# Designing a minibinder against the strand edge of SUMO

This site on small ubiquitin-related modifier (SUMO) poses a mixed chemical problem: an exposed strand edge offers backbone hydrogen bonds beside a hydrophobic groove rimmed with basic side chains. The 63-residue starting minibinder meets it with a helix and two strands, the second pairing with the target's strand. All structures and outcomes here are computed, with no binding measured.

Target sequence: MADEKPKEAVKTESNEHINLKVAGQDGSVVQFKIKRQTPLIKLMKAYCERQGLSMRQIRFRFDGQPISETDTPAGQLEMEDEDTIDVFQQQTGGGI

Starting design: SEEAEREARELWRWAERLANRIRAQGGNYEVTYDVYRFPNEYSPDPDKDDFIQVVEIRPRRPQ

This is the structural model for those sequences.
């Protein structure tokens, strides 16, 4: 083992935070860094504010699953660092 | 509070480092960043506020 000095989390930032991405249709990428316990609704609100969109105009999904307001990265979605959240146009009427 | 200020400072520092790293790659991208602060719905304690770091990478327009 030539050089195995694990960088300790002196500031605990890397162990507590996760990086997530949302890719826009215009080729932009919005990367978010949030704590693993932060409700994803906060990420969705920040995205909408930055993009000038309303929450009711779009839906957020991860791995095909809708993201609820109480979901967190470390919760049932089991997100990992650098995962991508999908954004879709809200469909009026719902279909079912 | 000291813990909330430390978290905000660290998030700003991480965003700045990432933005500088992307800019140094020399790509045709504009990079902006921000840190958002939200009150915790279940606590009035400012140390329980939620912070969201945002780094936006947008293709640079030729115009």
């Amino acid at each position: 083992m030539a050089d195995e000095k694990p960088k300790e989390a002196v500031k605990t930032e890397s162990n507590e935070h996760i990086n997530l991405k949302v890719a826009g249709q215009d080729g932009s990428v919005v990367q978010f860094k949030i704590k693993r316990q932060t409700p994803l609704i906060k990420l969705m609100k920040a995205y909408c504010e930055r993009q000038g969109l309303s929450m009711r105009q779009i839906r957020f999904r991860f791995d095909g699953q809708p993201i609820s307001e109480t979901d967190t990265p470390a919760g049932q979605l089991e997100m990992e660092d650098e995962d991508t959240i999908d954004v879709f146009q809200q469909q009026t009427g719902g279909g079912i | 509070s000291e813990e909330a200020e430390r978290e905000a400072r660290e998030l700003w520092r991480w965003a700045e480092r990432l933005a500088n790293r992307i800019r140094a790659q020399g790509g045709n991208y504009e990079v902006t960043y921000d840190v958002y602060r939200f009150p915790n719905e279940y606590s009035p304690d400012p140390d329980k506020d939620d912070f969201i770091q945002v780094v936006e990478i947008r293709p640079r327009r030729p115009q």

Each trial edits the parent, the best design so far. Edited residues are the binder's, and the residues they touch are the target's.

## Trial 1

The edits are W14T, Q53D and V55T. W14 lies against target E13, H17 and K33, while Q53 and V55 pair with the K33 and Q31 backbones. The modelled variant is seemingly a far weaker binder. No reliable pose emerges; losing the indole and adding aspartate, a poor strand former, may both contribute.

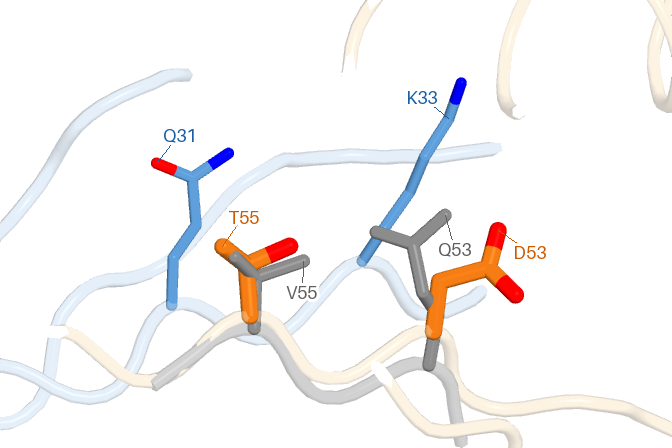
Q53D and V55T beside target Q31 and K33, with old side chains gray, new ones orange and target residues blue. Each close-up shows one of several predicted models, with close polar atoms joined by dashes; the text follows the consensus of the predictions, so the two can differ.

## Trial 2

D50F, I52D and E56Y replace acids bridging to target K42 and R50, and an isoleucine against F32, I34 and K42. Relative to the parent, they are predicted to strongly disfavor complex formation. The binder cannot be confidently placed, and I suspect the charge introduced into the hydrophobic groove.

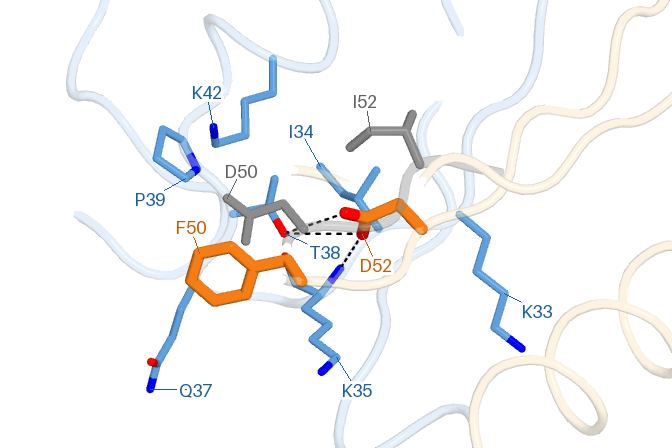
I52D and D50F near target I34, T38 and K42.

## Trial 3

F51I, V55A and I57V alter a residue grazing target K33 and I34 and those paired with Q31 and V29. My read is a large loss in predicted affinity. The backbone bonds survive and packing shifts little, so the contacts do not explain it.

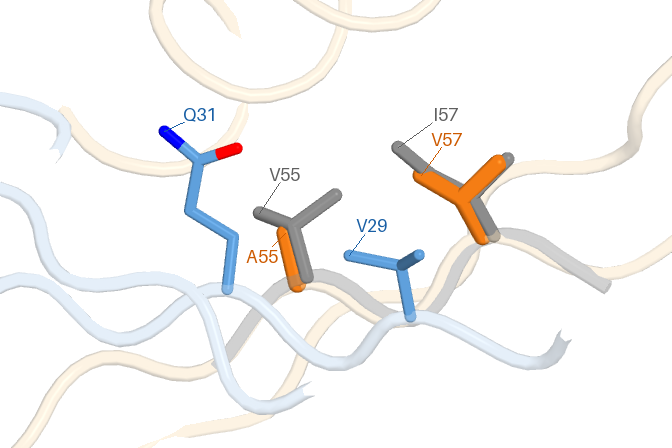
V55A and I57V opposite target Q31 and V29.

## Trial 4

Next come Y42R, Q53G and E56A. Y42 has no steady contact, Q53 lies along target K33, and E56 touches V30 and salt-bridges R50. The modelled variant is seemingly a stronger binder and becomes the parent. G53 keeps the backbone bond, A56 keeps the packing, and binder W14 reaches target F32, perhaps using room vacated by glutamine.

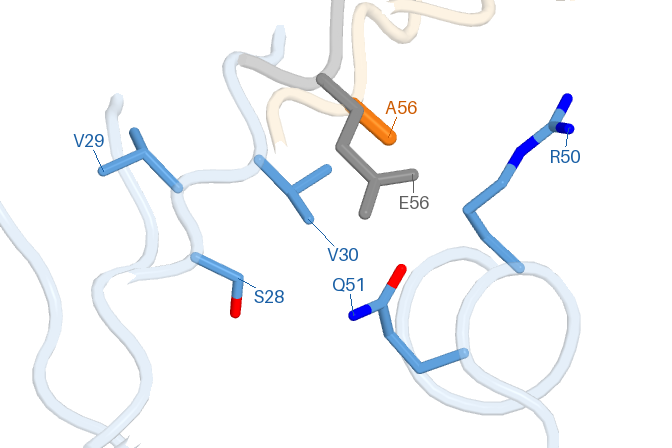
E56A beside target V30 and R50.

## Trial 5

Y33P changes a residue skimming target R50, while R42Y and A56E revert a free loop position and the alanine against V30 and R50. Predicted complex formation seems unaffected, so the parent stays. E56 regains its salt bridge. Since the reversions cost nothing evident, G53 may explain the previous gain, although Y33P clouds the comparison.

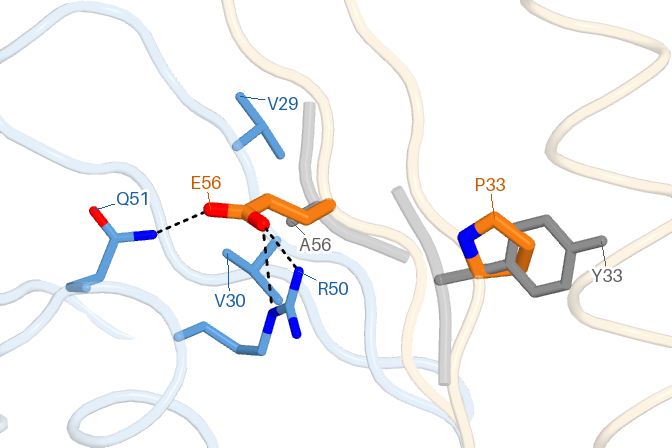
A56E and Y33P near target V30, R50 and Q51.

## Trial 6

D34T, Y36A and V54P replace residues touching target R50, A46 with E49, and F32, respectively. I read this as a steep fall in computed affinity. No dependable complex appears, plausibly because proline distorts the pairing strand, though the other edits also remove contacting groups.

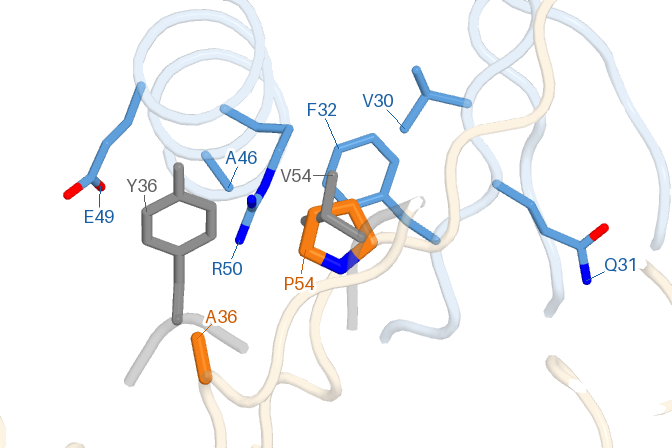
V54P and Y36A near target F32, A46 and E49.

## Trial 7

The edits are E10D, E41A and A56E. E10 brushes target H17 and K33, E41 salt-bridges K42, and A56 meets V30 and R50. The modelled variant seems no different as a binder, and the parent stands. A salt bridge to R50 appears as one to K42 disappears, possibly an even exchange.

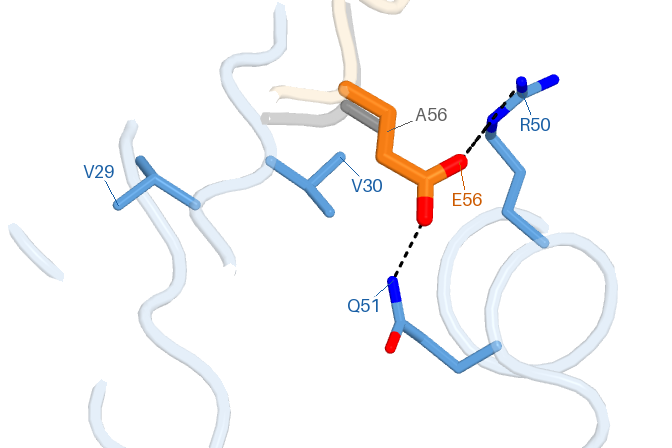
A56E beside target V30, R50 and Q51.

## Trial 8

W14Q, D50H and I52M change the ring against target F32 and K33, the acid beside T38, and the groove's isoleucine. They are predicted to disfavor complex formation. M52 still occupies the groove and H50 adds P39, but Q14 misses F32, and binder P39 loses its backbone bond to K42. Either loss could matter.

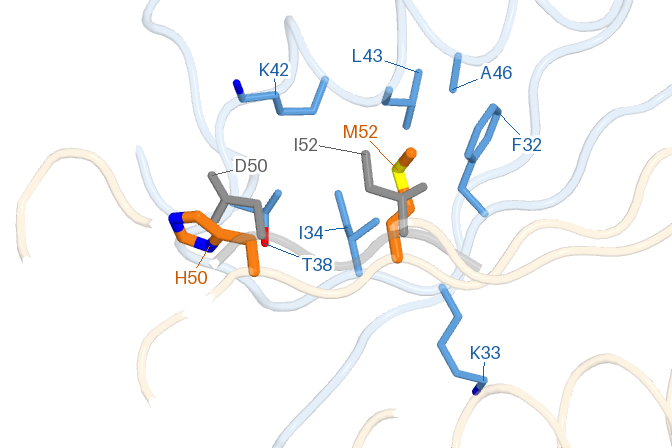
I52M and D50H near target F32, I34, T38 and L43.

## Trial 9

W14L, F38Q and P59N replace rings resting on target F32 and K33, K42 and K45, and G27 and S28, respectively. The prediction reads as a large loss in affinity. Without a trustworthy pose, I can only suggest that too much packing goes at once.

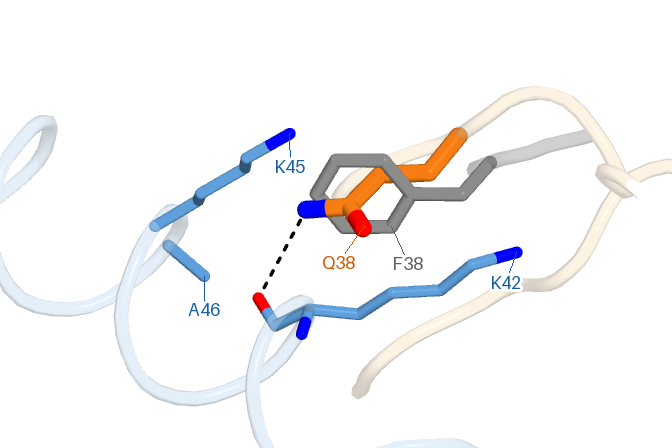
F38Q beside target K42, K45 and A46.

## Trial 10

L18V, F38A and D50V alter contacts with target Q31, K42 and K45, and T38. Modelled binding is seemingly unchanged, and the parent is kept. V18 and A38 largely withdraw, while V50 touches T38 and K42. Apparently neither the phenyl ring nor the acid is indispensable, though compensation is possible.

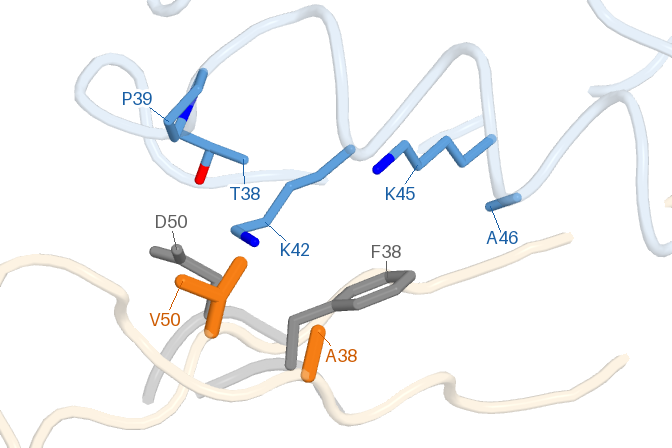
D50V and F38A near target T38, K42 and K45.

## Trial 11

Here the edits are Y29V, F38Y and V54A. Y29 has no lasting contact, F38 meets target K42 and K45, and V54 touches F32. The set is predicted to favor complex formation and is carried forward. Y38 hydrogen-bonds to E49 and the A46 backbone, A54 retains F32, and binder T32 and Y36 bond to R50. The added hydroxyl is an attractive explanation, but is never tested alone.

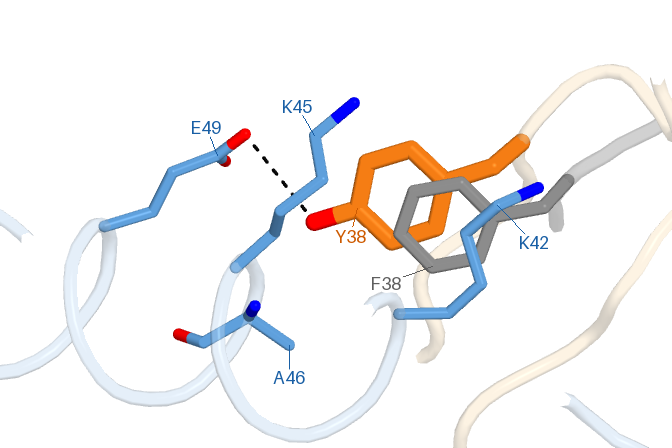
F38Y beside target K42, K45, A46 and E49.

## Trial 12

F51M and R58A change residues grazing target K33, I34 and S28; G53R replaces the glycine paired with K33. My read is a large drop in predicted affinity. No convincing pose remains, perhaps because arginine brings bulk and like charge beside K33.

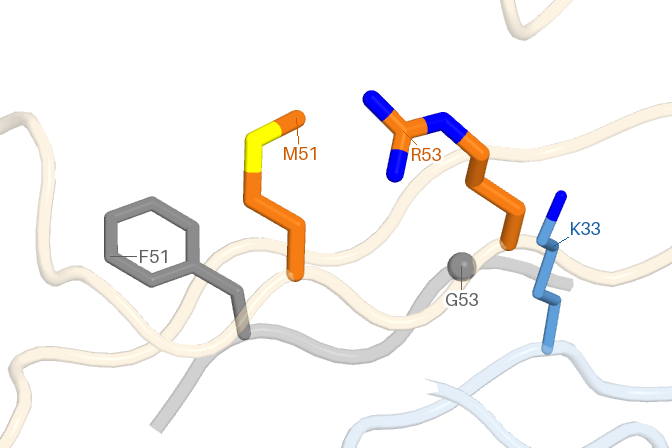
G53R and F51M beside target K33.

## Trial 13

E41W, G53M and A54W enlarge residues contacting target K42, K33 and F32, respectively. The modelled variant appears a much weaker binder. M53 and W54 add packing, but the K42 salt bridge goes, along with binder W14's contact with F32 and hydrogen bonds from binder Y36 and Y38. Bulk along the strand probably displaces its neighbors.

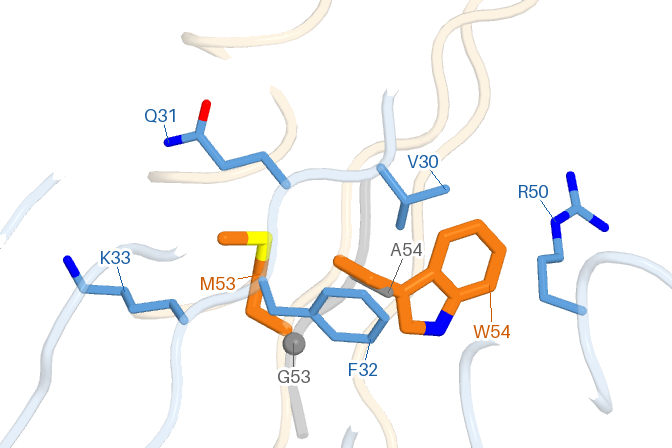
A54W and G53M against target V30, F32, K33 and R50.

## Trial 14

D34W, Y38D and D50Y replace acids bridging to target R50 and K42, and the tyrosine bonded to A46 and E49. Relative to the parent, computed complex formation seems disfavored. D38 salt-bridges K42 and K45 and both new rings find contacts, which apparently cannot repay the lost hydrogen bonds and original bridges.

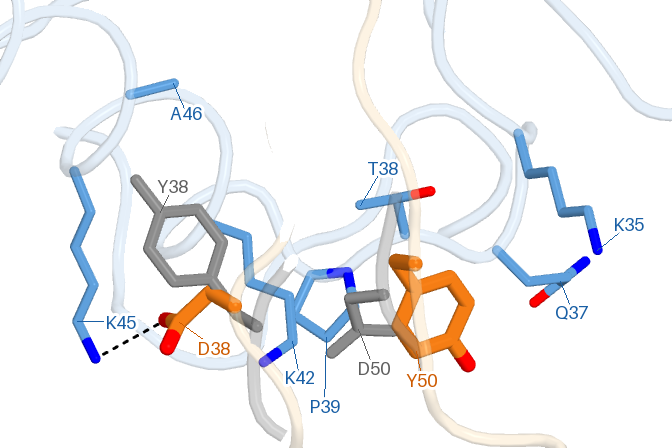
D50Y and Y38D near target T38, P39, K42 and K45.

## Trial 15

R42L, A56D and R61P change a residue on target P39, the alanine against V30 and R50, and a free loop position. I see no real difference in predicted affinity, so the parent remains. L42 leaves the target, and D56 salt-bridges R50, like glutamate earlier without evident benefit. Desolvation may offset the attraction.

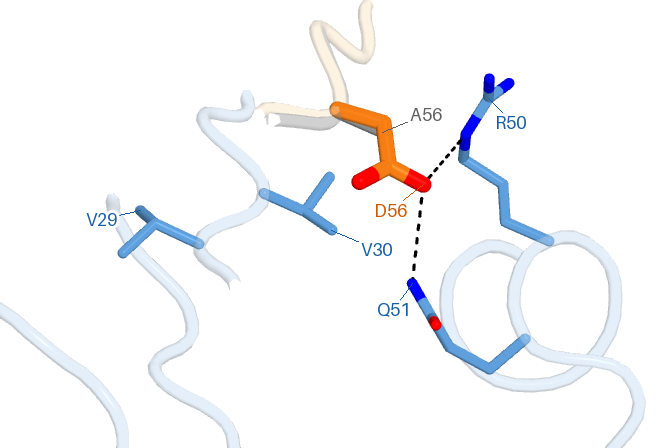
A56D beside target V30 and R50.

## Trial 16

The edits are E2P, F51L and I52V. E2 has no steady contact, F51 skims target K33 and I34, and I52 sits among F32, I34, K42, L43 and A46. The modelled variant is seemingly a stronger binder and becomes the parent. V52 keeps all those neighbors except L43, and binder E7 gains packing against H17. These small shifts do not clearly explain the gain.

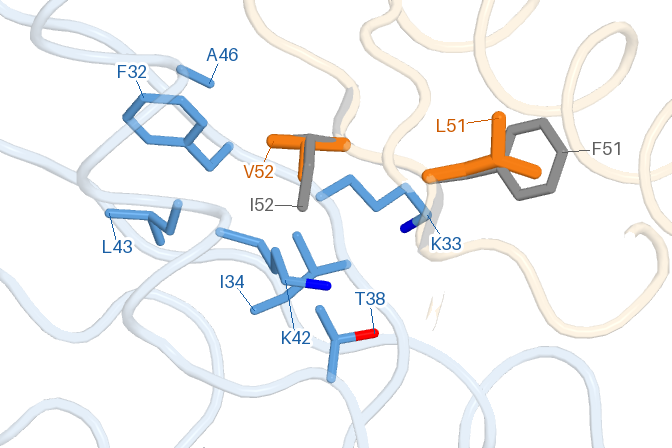
I52V and F51L near target F32, I34, L43 and A46.

## What this target wants

The best design comes from trial 16 and is predicted to bind far better than the start. It carries E2P, Y29V, F38Y, Y42R, F51L, I52V, Q53G, V54A and E56A.

Final design: SPEAEREARELWRWAERLANRIRAQGGNVEVTYDVYRYPNERSPDPDKDDLVGAVAIRPRRPQ

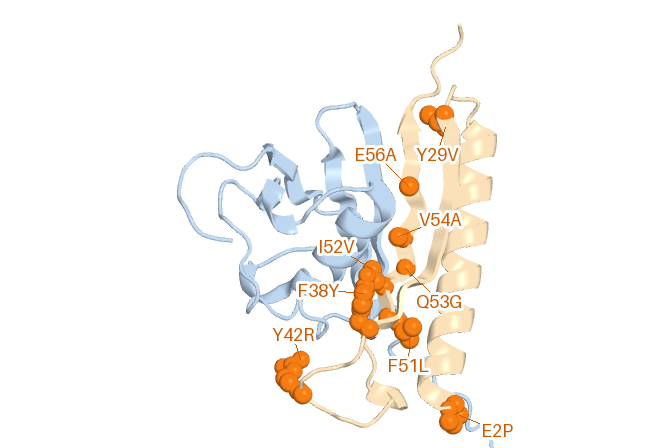
The final complex, with the target pale blue, the binder pale orange and side chains changed from the start as orange spheres.

The predictions favor an intact strand pairing, with binder positions 53, 55 and 57 bonded to the backbones of target K33, Q31 and V29. They favor a branched hydrophobic side chain at binder 52, in the groove by target F32 and I34, and small residues at binder 53 and 54. Binder 56 accepts alanine or an acid.

Around that strand, the favored binder keeps W14 over target F32 and K33, tyrosines at 36 and 38 against the target helix, and acids at 7, 34, 41 and 50 facing the basic rim, although some of these rim contacts appear dispensable. Charge in the groove, proline or bulk in the middle of the pairing strand, and replacement of W14 all accompany weaker predicted binding. Because the edits always come in groups, each preference remains an inference.